Mutating a minibinder against a Mucorales coatomer protein

Our target is the coatomer WD associated region domain-containing protein from Mucorales, possibly just one domain of it.

Target sequence: MEEDGTPENYAWFISRGAEMCDVGDGVSSKPNTCTLHKLVYPTQPGGAFRLEEVKKYKHEDYHANSWLVKITSNGRYILAPTIYGQIFVFNILTGQLTAILKDHEDIEVRDVIFHPYRPLVFSSGDDGCVKVYTYKTHTDHEGQDMDVALDISIV

Starting binder, a 92-residue minibinder: RRKYMFQIQINGVDFIFFFDDDDDDDEEELIAALTKELEKIASRRSDDDDDSSEQLYFAIKIFIAFIKAYLKKMKKKGKKYVYIQITFSIIR

The predicted pose of the binder on its target:
Amino acid sequence: MEEDGTPENYAWFISRGAEMCDVGDGVSSKPNTCTLHKLVYPTQPGGAFRLEEVKKYKHEDYHANSWLVKITSNGRYILAPTIYGQIFVFNILTGQLTAILKDHEDIEVRDVIFHPYRPLVFSSGDDGCVKVYTYKTHTDHEGQDMDVALDISIV
Amino acid sequence: RRKYMFQIQINGVDFIFFFDDDDDDDEEELIAALTKELEKIASRRSDDDDDSSEQLYFAIKIFIAFIKAYLKKMKKKGKKYVYIQITFSIIR
């Protein structure tokens, strides 16, 4: 559900994180959650900002409790790497997990990026590899997102 | 203790800021560091592109506003957040 007809007085942010367990060990073992935030900013100078949580993206196997495990987005998908060689792909609008890319070794995937002009994704991990993925933007029925992640390695 | 990683991409370059939430004084240090980076980025704009400079300055102001609002919200919740990592990517 989206609001329409409103002026563009906001910005979108994404985050990932996990709450700490209350067992006092100081290290969270819970899966991470990605969150879409909407920052509504004032229409006049000196006005107040308002931060709204819009949507959360979850999966029980989404483990990313490590430093410098970067999520990214192209506005349609969130790419969320894990500490176990996976990259979770969430559809921002629907909230659904559309893919789990499992081509790195079982160790941190640190960074993932979208190519700005091609249907390509690049990932790098602690396994010393760079993986390149292509996907089809097979838009069935005028804008239905039927993405198919294809596994391509060019290391 | 809670550790935050705030990230913004400016002209294809990622800027990453770390914040260790020991007390409220660290928030002022984070904002000062962001402000210092703003001044540094602005001084490197000797290429003179007025529209790009205004967009960049505005994007950084929005980023700082997000950080302030987010940290305030997390403090108001009263939940225990110890050693969580939060990564931000700005969309749109």
């Amino acid at each position: 559900m989206e609001e329409d007809g409103t002026p563009e007085n906001y910005a979108w942010f994404i985050s990932r994180g996990a709450e700490m367990c209350d067992v006092g060990d100081g290290v969270s073992s819970k899966p991470n959650t990605c969150t879409l935030h909407k920052l509504v900013y004032p229409t006049q100078p000196g006005g107040a900002f308002r931060l709204e949580e819009v949507k959360k993206y979850k999966h029980e196997d989404y483990h990313a409790n490590s430093w410098l495990v970067k999520i990214t987005s192209n506005g349609r998908y969130i790419l969320a790497p894990t500490i176990y060689g996976q990259i979770f792909v969430f559809n921002i609008l629907t909230g659904q997990l559309t893919a789990i890319l499992k081509d790195h070794e079982d160790i941190e995937v640190r960074d993932v990026i979208f190519h700005p002009y091609r249907p390509l994704v690049f990932s790098s991990g602690d396994d010393g590899c760079v993986k390149v993925y292509t996907y089809k933007t097979h838009t069935d029925h005028e804008g239905q997102d039927m993405d198919v992640a294809l596994d391509i390695s060019i290391v | 203790r809670r550790k935050y990683m705030f990230q913004i991409q400016i002209n294809g370059v990622d800027f990453i800021f770390f914040f260790d939430d020991d007390d409220d004084d660290d928030e002022e240090e984070l904002i000062a560091a962001l402000t210092k980076e703003l001044e540094k980025i602005a001084s490197r704009r000797s290429d003179d592109d007025d529209d790009s400079s205004e967009q960049l300055y505005f994007a950084i102001k929005i980023f700082i506003a997000f950080i302030k609002a987010y940290l305030k919200k997390m403090k108001k919740k009263g939940k225990k957040y110890v050693y969580i990592q939060i990564t931000f990517s700005i969309i749109r």

Every structure and binding outcome here comes from computer prediction, and none is measured in the lab.

We begin with the binder mutations K73N, Q85M, S89N and R92Y, and the predicted complex seems about as tightly bound as before. On the binder's third strand, Met85 packs against the target's Arg16 and Lys70 and makes a backbone hydrogen bond to Arg16, which glutamine only grazed. But the binder's last residue loses its salt bridge to the target's Glu8, while positions 73 and 89 remain marginal. Gains and losses may cancel. The starting design remains the current lead.

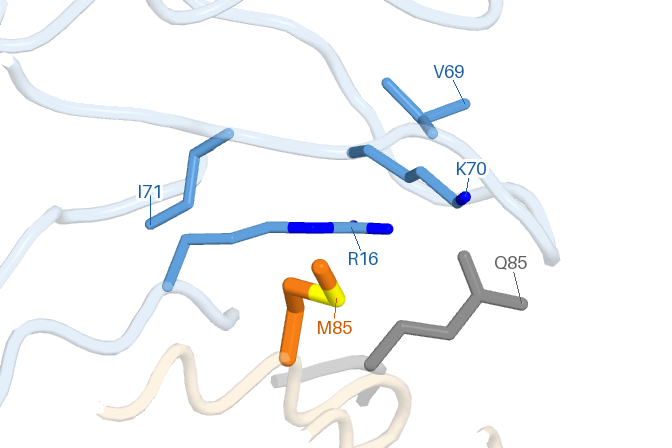
Q85M near the target's Arg16, Val69, Lys70 and Ile71, with the old binder overlaid on the new pose, the old side chain gray, the new one orange and target residues blue. These views use one predicted model apiece and draw its polar contacts as dashes; only those that persist from model to model count as bonds in the text.

The I62L and T87I candidate is a keeper, predicted to bind better. Where threonine only brushed the target, Ile87 on the third strand hydrogen-bonds backbone to backbone with the target's Ile14 and packs against Ile71 and Thr72. Isoleucine suits strands and offers more nonpolar surface, which may explain this. On the second helix, Leu62 keeps the target's Tyr41 but lets go of Phe13. The pair shares the credit and gives us a new current lead.

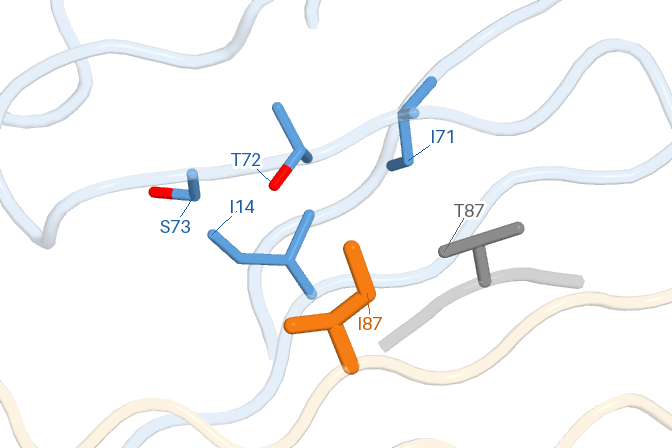
T87I beside the target's Ile14, Ile71, Thr72 and Ser73, with the old binder overlaid.

For F58M with I91E, predicted affinity stays level with the current lead. Met58, on the second helix, packs against the target's Tyr41 as phenylalanine did, so another hydrophobic residue seems acceptable there. Near the binder's tail, Glu91 gives up isoleucine's hydrogen bond and packing with the target's Trp12, at no evident net cost. Neither mutation is kept.

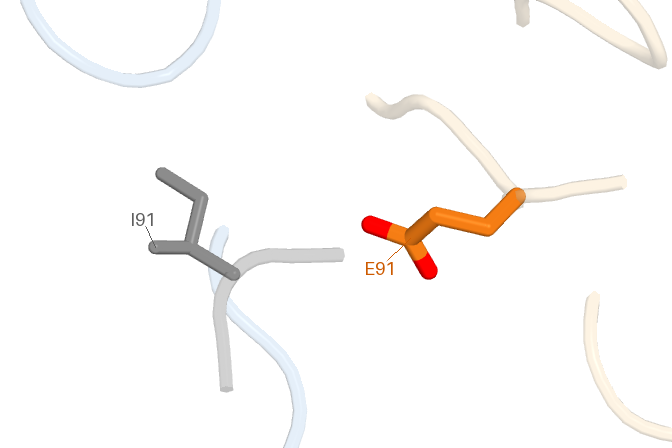
I91E with the old binder overlaid and no target residue near enough to draw.

Swap in L62Y and Y70I, and the binder is predicted to end up far weaker. Both sit on the second helix, where Leu62 touched the target's Tyr41, and Tyr70 lay against its His37 and Leu51. The model cannot place this candidate reliably, so we can only guess that tyrosine crowds one site or isoleucine underfills the other. We leave both behind.

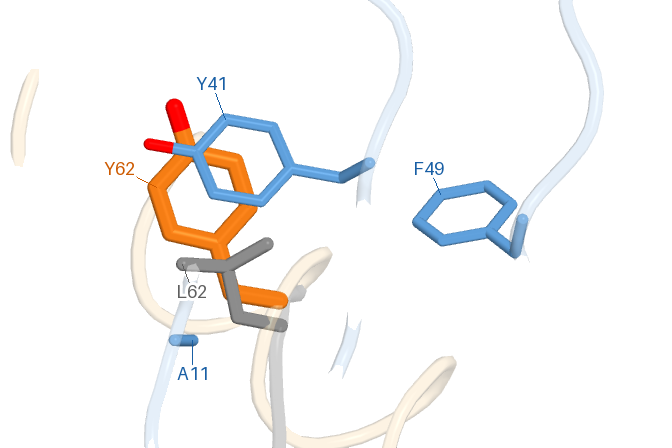
L62Y laid onto the earlier pose, near the target's Ala11, Tyr41 and Phe49.

One would expect the next candidate, with V82M, I84Y, Q85N and I91A on the third strand, to bind more weakly than the current lead. Tyr84 gains packing around the target's Arg16 and Trp67, but Met82 loses valine's contacts with the target's Met20 and Val27, and Ala91 hardly reaches its Trp12. Asn85 keeps only the backbone bond to the target's Arg16, perhaps being too short to reach Lys70 and Ile71 as glutamine did. We discard the set.

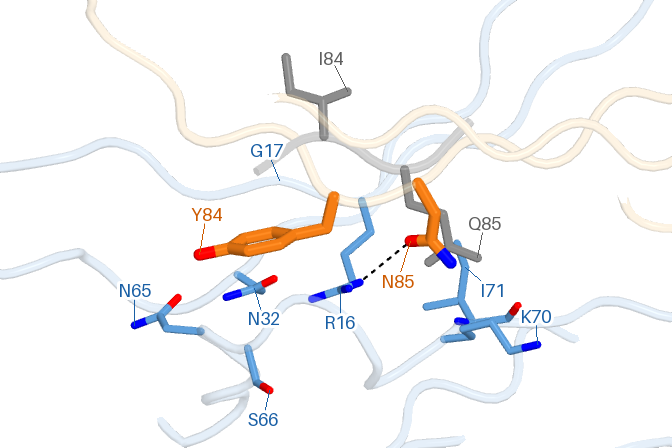
I84Y and Q85N among target residues including Arg16, Ser66, Lys70 and Ile71.

With F66N, Y70Q, V82D and R92L, the modelled complex seems much more loosely bound, and no trustworthy pose emerges. In the current lead, the helix's Phe66 and Tyr70 cover the target's His37 and Leu51, Val82 packs on its Met20 and Val27, and Arg92 contributes little. Putting polar or charged groups on those largely greasy surfaces is the likely trouble. Nothing carries forward.

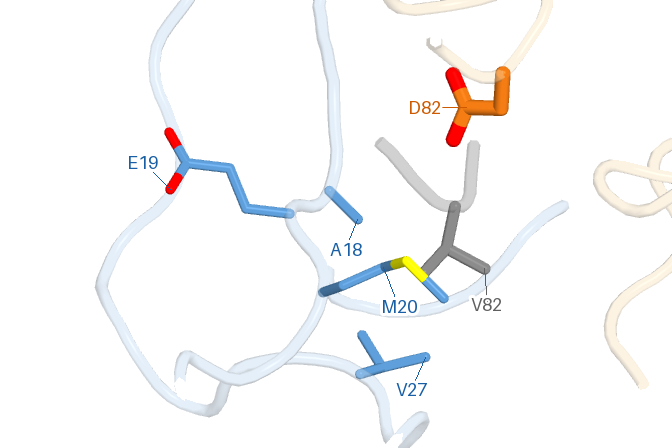
V82D laid onto the earlier pose, near the target's Ala18, Glu19, Met20 and Val27.

The Y83M and F88I candidate brings no predicted gain and no loss. Both third-strand positions loosen: 83 gives up its backbone bond to the target's Ala18 and its packing on Ser66 and Trp67, and 88 slips off the target's Phe13. A new salt bridge from the binder's Asp14 to the target's Lys70 may compensate, though the contacts don't fully explain the tie. The current lead stands.

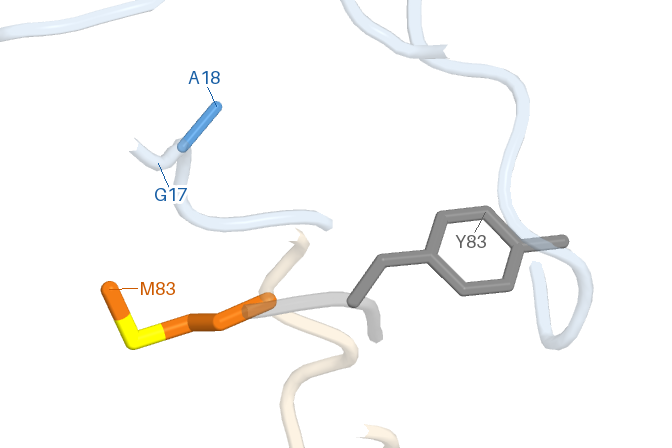
Y83M beside the target's Gly17 and Ala18, with the old binder overlaid.

For I90G with R92N, at the binder's tail, predicted affinity rises. Ile90 had no lasting contact, and Arg92 only skimmed the target's Asn9. Now Gly90 pairs its backbone with the target's Trp12, and Asn92 with its Tyr10, while the binder's Ser89 and Ile91 settle against Trp12 and Ala11. Glycine's flexibility may let the tail continue along the target's strand, although neither mutation is tested alone. This becomes the current lead.

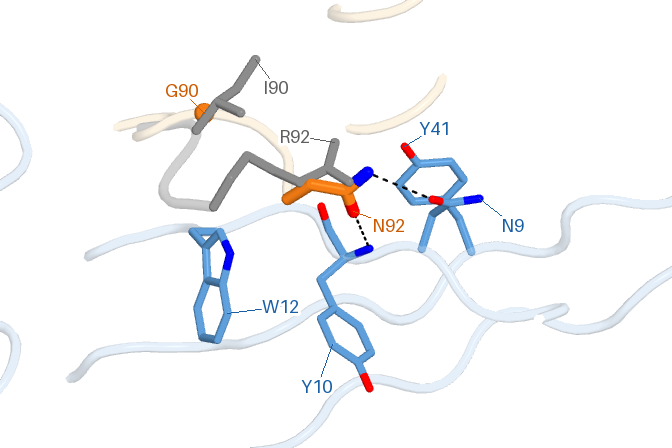
I90G and R92N with the target's Asn9, Tyr10, Trp12 and Tyr41.

Put in I16F, D21A, I84Y and I91A, and we end up with a stronger predicted binder. The mutated sites don't tell us why. Second-strand positions 16 and 21 have no stable target contact before or after, 84 stays peripheral, and 91 still packs on the target's Ala11. The effect may be indirect, since the binder's Gln7 and Asp14 now engage the target's Lys70, and its Met5 meets Trp67. I84Y and I91A appeared in a weaker candidate earlier, so context matters. All four enter the current lead.

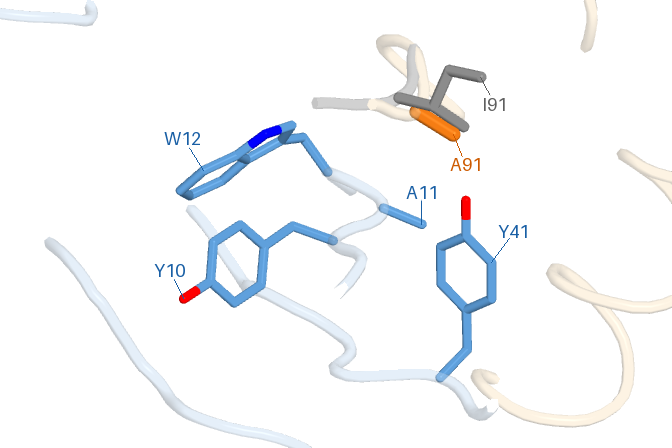
I91A near the target's Tyr10, Ala11, Trp12 and Tyr41.

With A69Q and Q85R, one would expect binding about as tight as the current lead's. On the helix, Gln69 extends alanine's contact with the target's Leu51, hydrogen-bonding to the backbone of Phe49 and Leu51. On the strand, Arg85 loses glutamine's bond to the target's Val69 and its side-chain bond to Arg16, and brings positive charge close to Lys70. Repulsion may offset the gain. Neither is adopted.

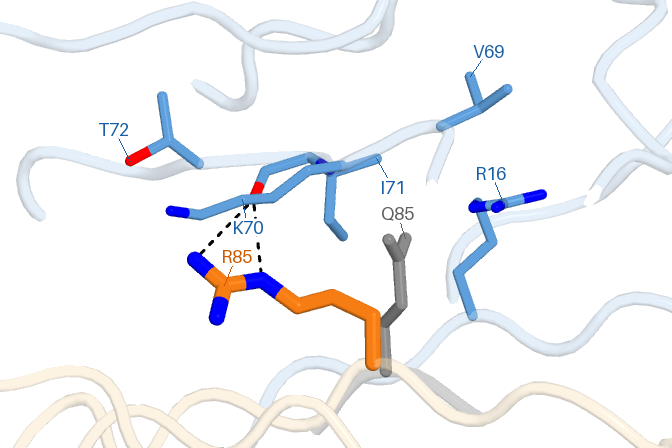
Q85R among the target's Arg16, Val69, Lys70, Ile71 and Thr72.

With D14E and A91M, the predicted complex seems more loosely bound. On the second strand, Glu14 has aspartate's charge yet loses the salt bridge to the target's Lys70, suggesting that length matters too. Met91 packs on the target's Ala11 as alanine did, so its bulk buys no new partner. We keep the current lead.

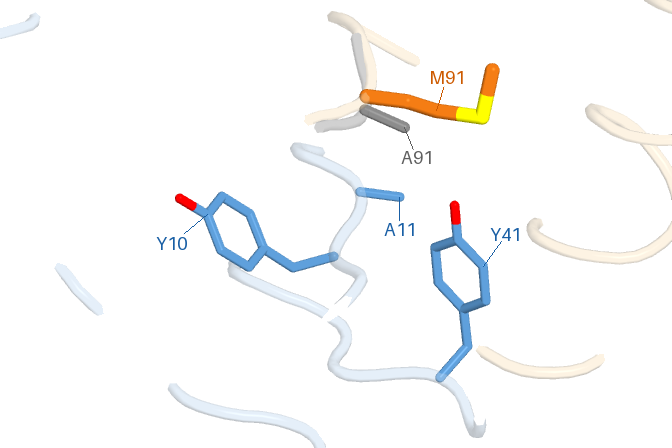
A91M beside the target's Tyr10, Ala11 and Tyr41.

The M5I, Y70F, Y83V and Q85D candidate is one to drop, predicted to bind far worse. Ile5, on the first strand, loses the target's Leu68, and Phe70 trades the target's Ser15 for Leu51. Val83 surrenders tyrosine's hold on the target's Ala18, Trp67 and Leu68. Asp85 forms a salt bridge with the target's Arg16 but loses the bond to Val69. An attractive charge pair apparently cannot make up for the combined losses.

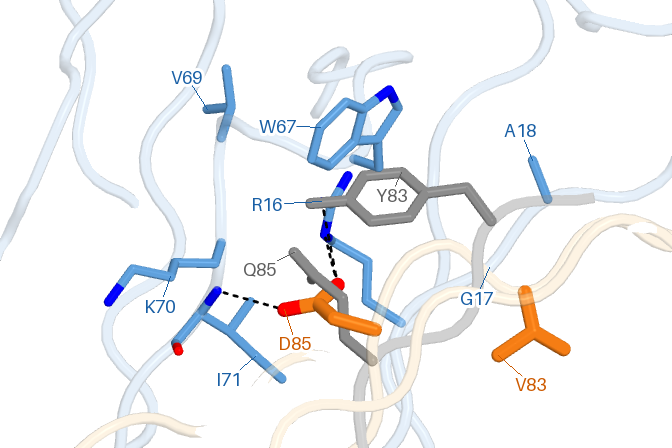
Q85D and Y83V near target residues including Arg16, Ala18, Trp67 and Lys70.

For F66I with A91N, predicted affinity falls steeply, leaving no dependable pose to inspect. The helix's Phe66 spanned the target's Phe13, His37 and Leu51, and Ala91 rested on its Ala11. Isoleucine is hydrophobic but probably cannot replace that broad ring, though Asn91 may share the blame. Both are rejected.

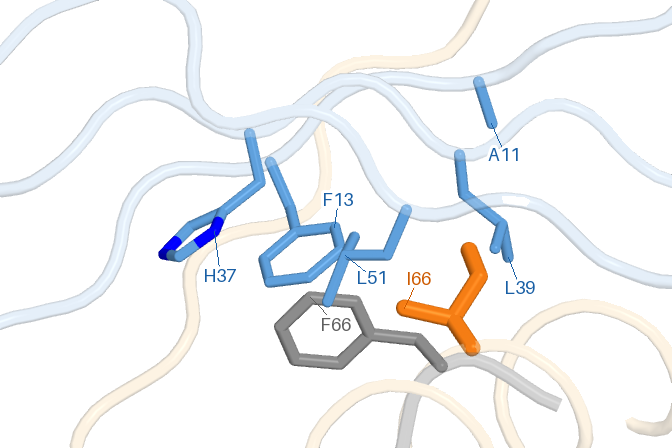
F66I with the target's Ala11, Phe13, His37, Leu39 and Leu51.

Swap in R2K, L62K, F63W and A91H, and the binder comes out far weaker in the prediction, again without a convincing placement. Arg2, on the first strand, had no regular target contact. Leu62 and Phe63 lay against the target's Tyr41 and Phe13, so added charge and bulk there could disrupt the helix's fit. His91 also replaces a small residue facing the target's Ala11. We keep none of them.

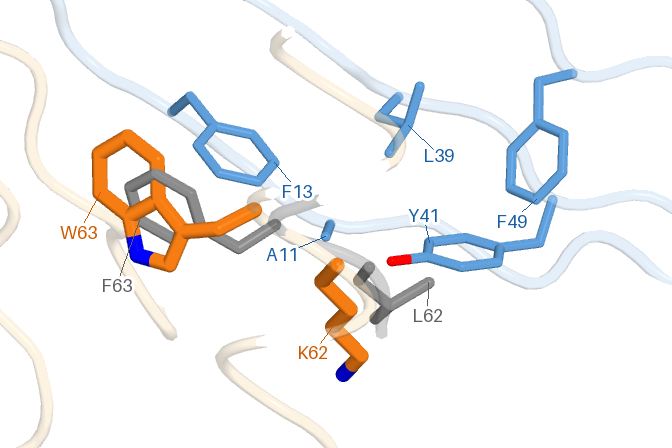
L62K and F63W near the target's Ala11, Phe13, Leu39, Tyr41 and Phe49.

One would expect the Y70F and Y81N candidate to bind more weakly than the current lead. Phe70 preserves tyrosine's packing on the target's Ser15 and His37. In the loop before the third strand, however, Asn81 leaves the target's Gly17, Ala18 and Glu19 for Trp67, and neighbouring Val82 loses its backbone bond to Ala18. That points toward position 81 without isolating it. The current lead is unchanged.

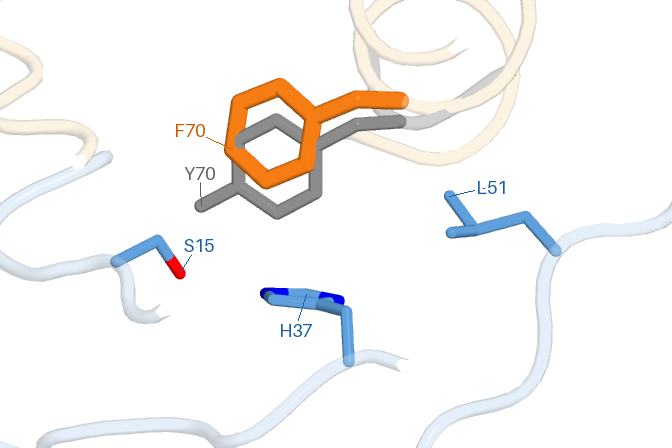
Y70F beside the target's Ser15, His37 and Leu51.

With Y81D, Y83L, I86M and I87L, the modelled complex seems far more loosely bound. Leu87 retains isoleucine's contacts, and Met86 gains packing on the target's Phe13 and Ser15. But Asp81 and Leu83 scarcely touch the target where the tyrosines packed around its Ala18, and Asp81 brings negative charge near its Glu19. Losing both rings plausibly loosens this end of the strand. The set is dropped.

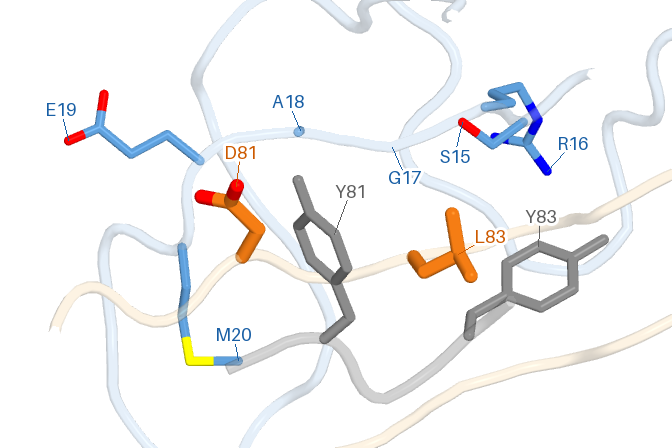
Y83L and Y81D along the target's Ser15 through Met20, with the old binder overlaid.

The K80I, Y81L, I86V and I87F candidate is a drop, predicted to bind much worse. Ile80 gains a backbone bond to the target's Met20, and Val86 stays marginal, but Leu81 loses tyrosine's packing. Phe87 keeps its backbone bond while shifting from the target's Ile71 and Thr72 to Ser73, perhaps because the ring is too large. The binder's Gln7 and Asp14 also let go of the target's Lys70.

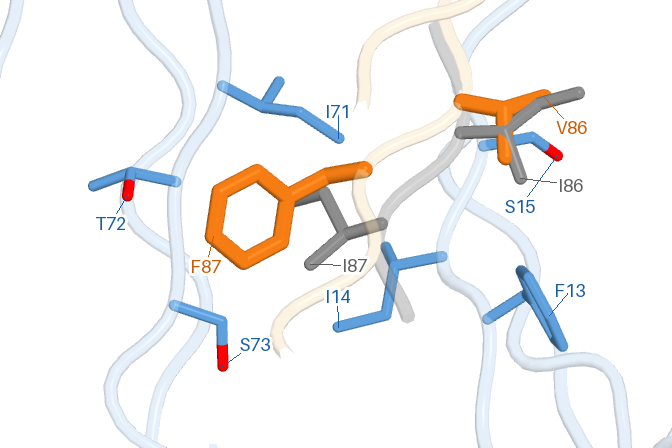
I87F and I86V near the target's Phe13, Ile14, Ser15, Ile71, Thr72 and Ser73.

The best design overall therefore carries I16F, D21A, I62L, I84Y, T87I, I90G, I91A and R92N. It is predicted to bind far better than the start, with a confidently modelled interface.

Final sequence: RRKYMFQIQINGVDFFFFFDADDDDDEEELIAALTKELEKIASRRSDDDDDSSEQLYFAIKLFIAFIKAYLKKMKKKGKKYVYYQIIFSGAN

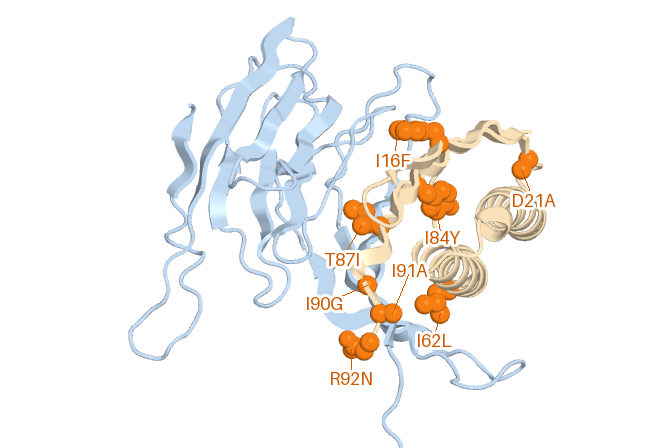
The final complex, with the target pale blue, the binder pale orange and side chains that differ from the start as orange spheres.

So what does this target want? The predictions favor a binder strand that pairs with the target's backbone at Tyr10, Trp12, Ile14, Arg16 and Ala18. Along that stretch of the binder, they favor tyrosine at 81, valine at 82, a medium-sized aliphatic residue at 87, and a tail with Gly90, Ala91 and Asn92. Tyr83 packs well, though one candidate does without it at no net cost. Gln85 supplies hydrogen bonds, and beside it the target's Lys70 is met by the binder's Gln7 and Asp14.

The predictions also favor a hydrophobic helix face against the target's Phe13, His37, Tyr41, Phe49 and Leu51, with phenylalanine or methionine at binder position 58, leucine at 62, and aromatic rings at 63, 66 and 70.

They argue against charge or bulk at binder position 62, losing the ring at 66, 70 or 81, shortening Gln85 and lengthening Asp14. Because these mutations all come in groups, each preference is an inference for an experiment to test.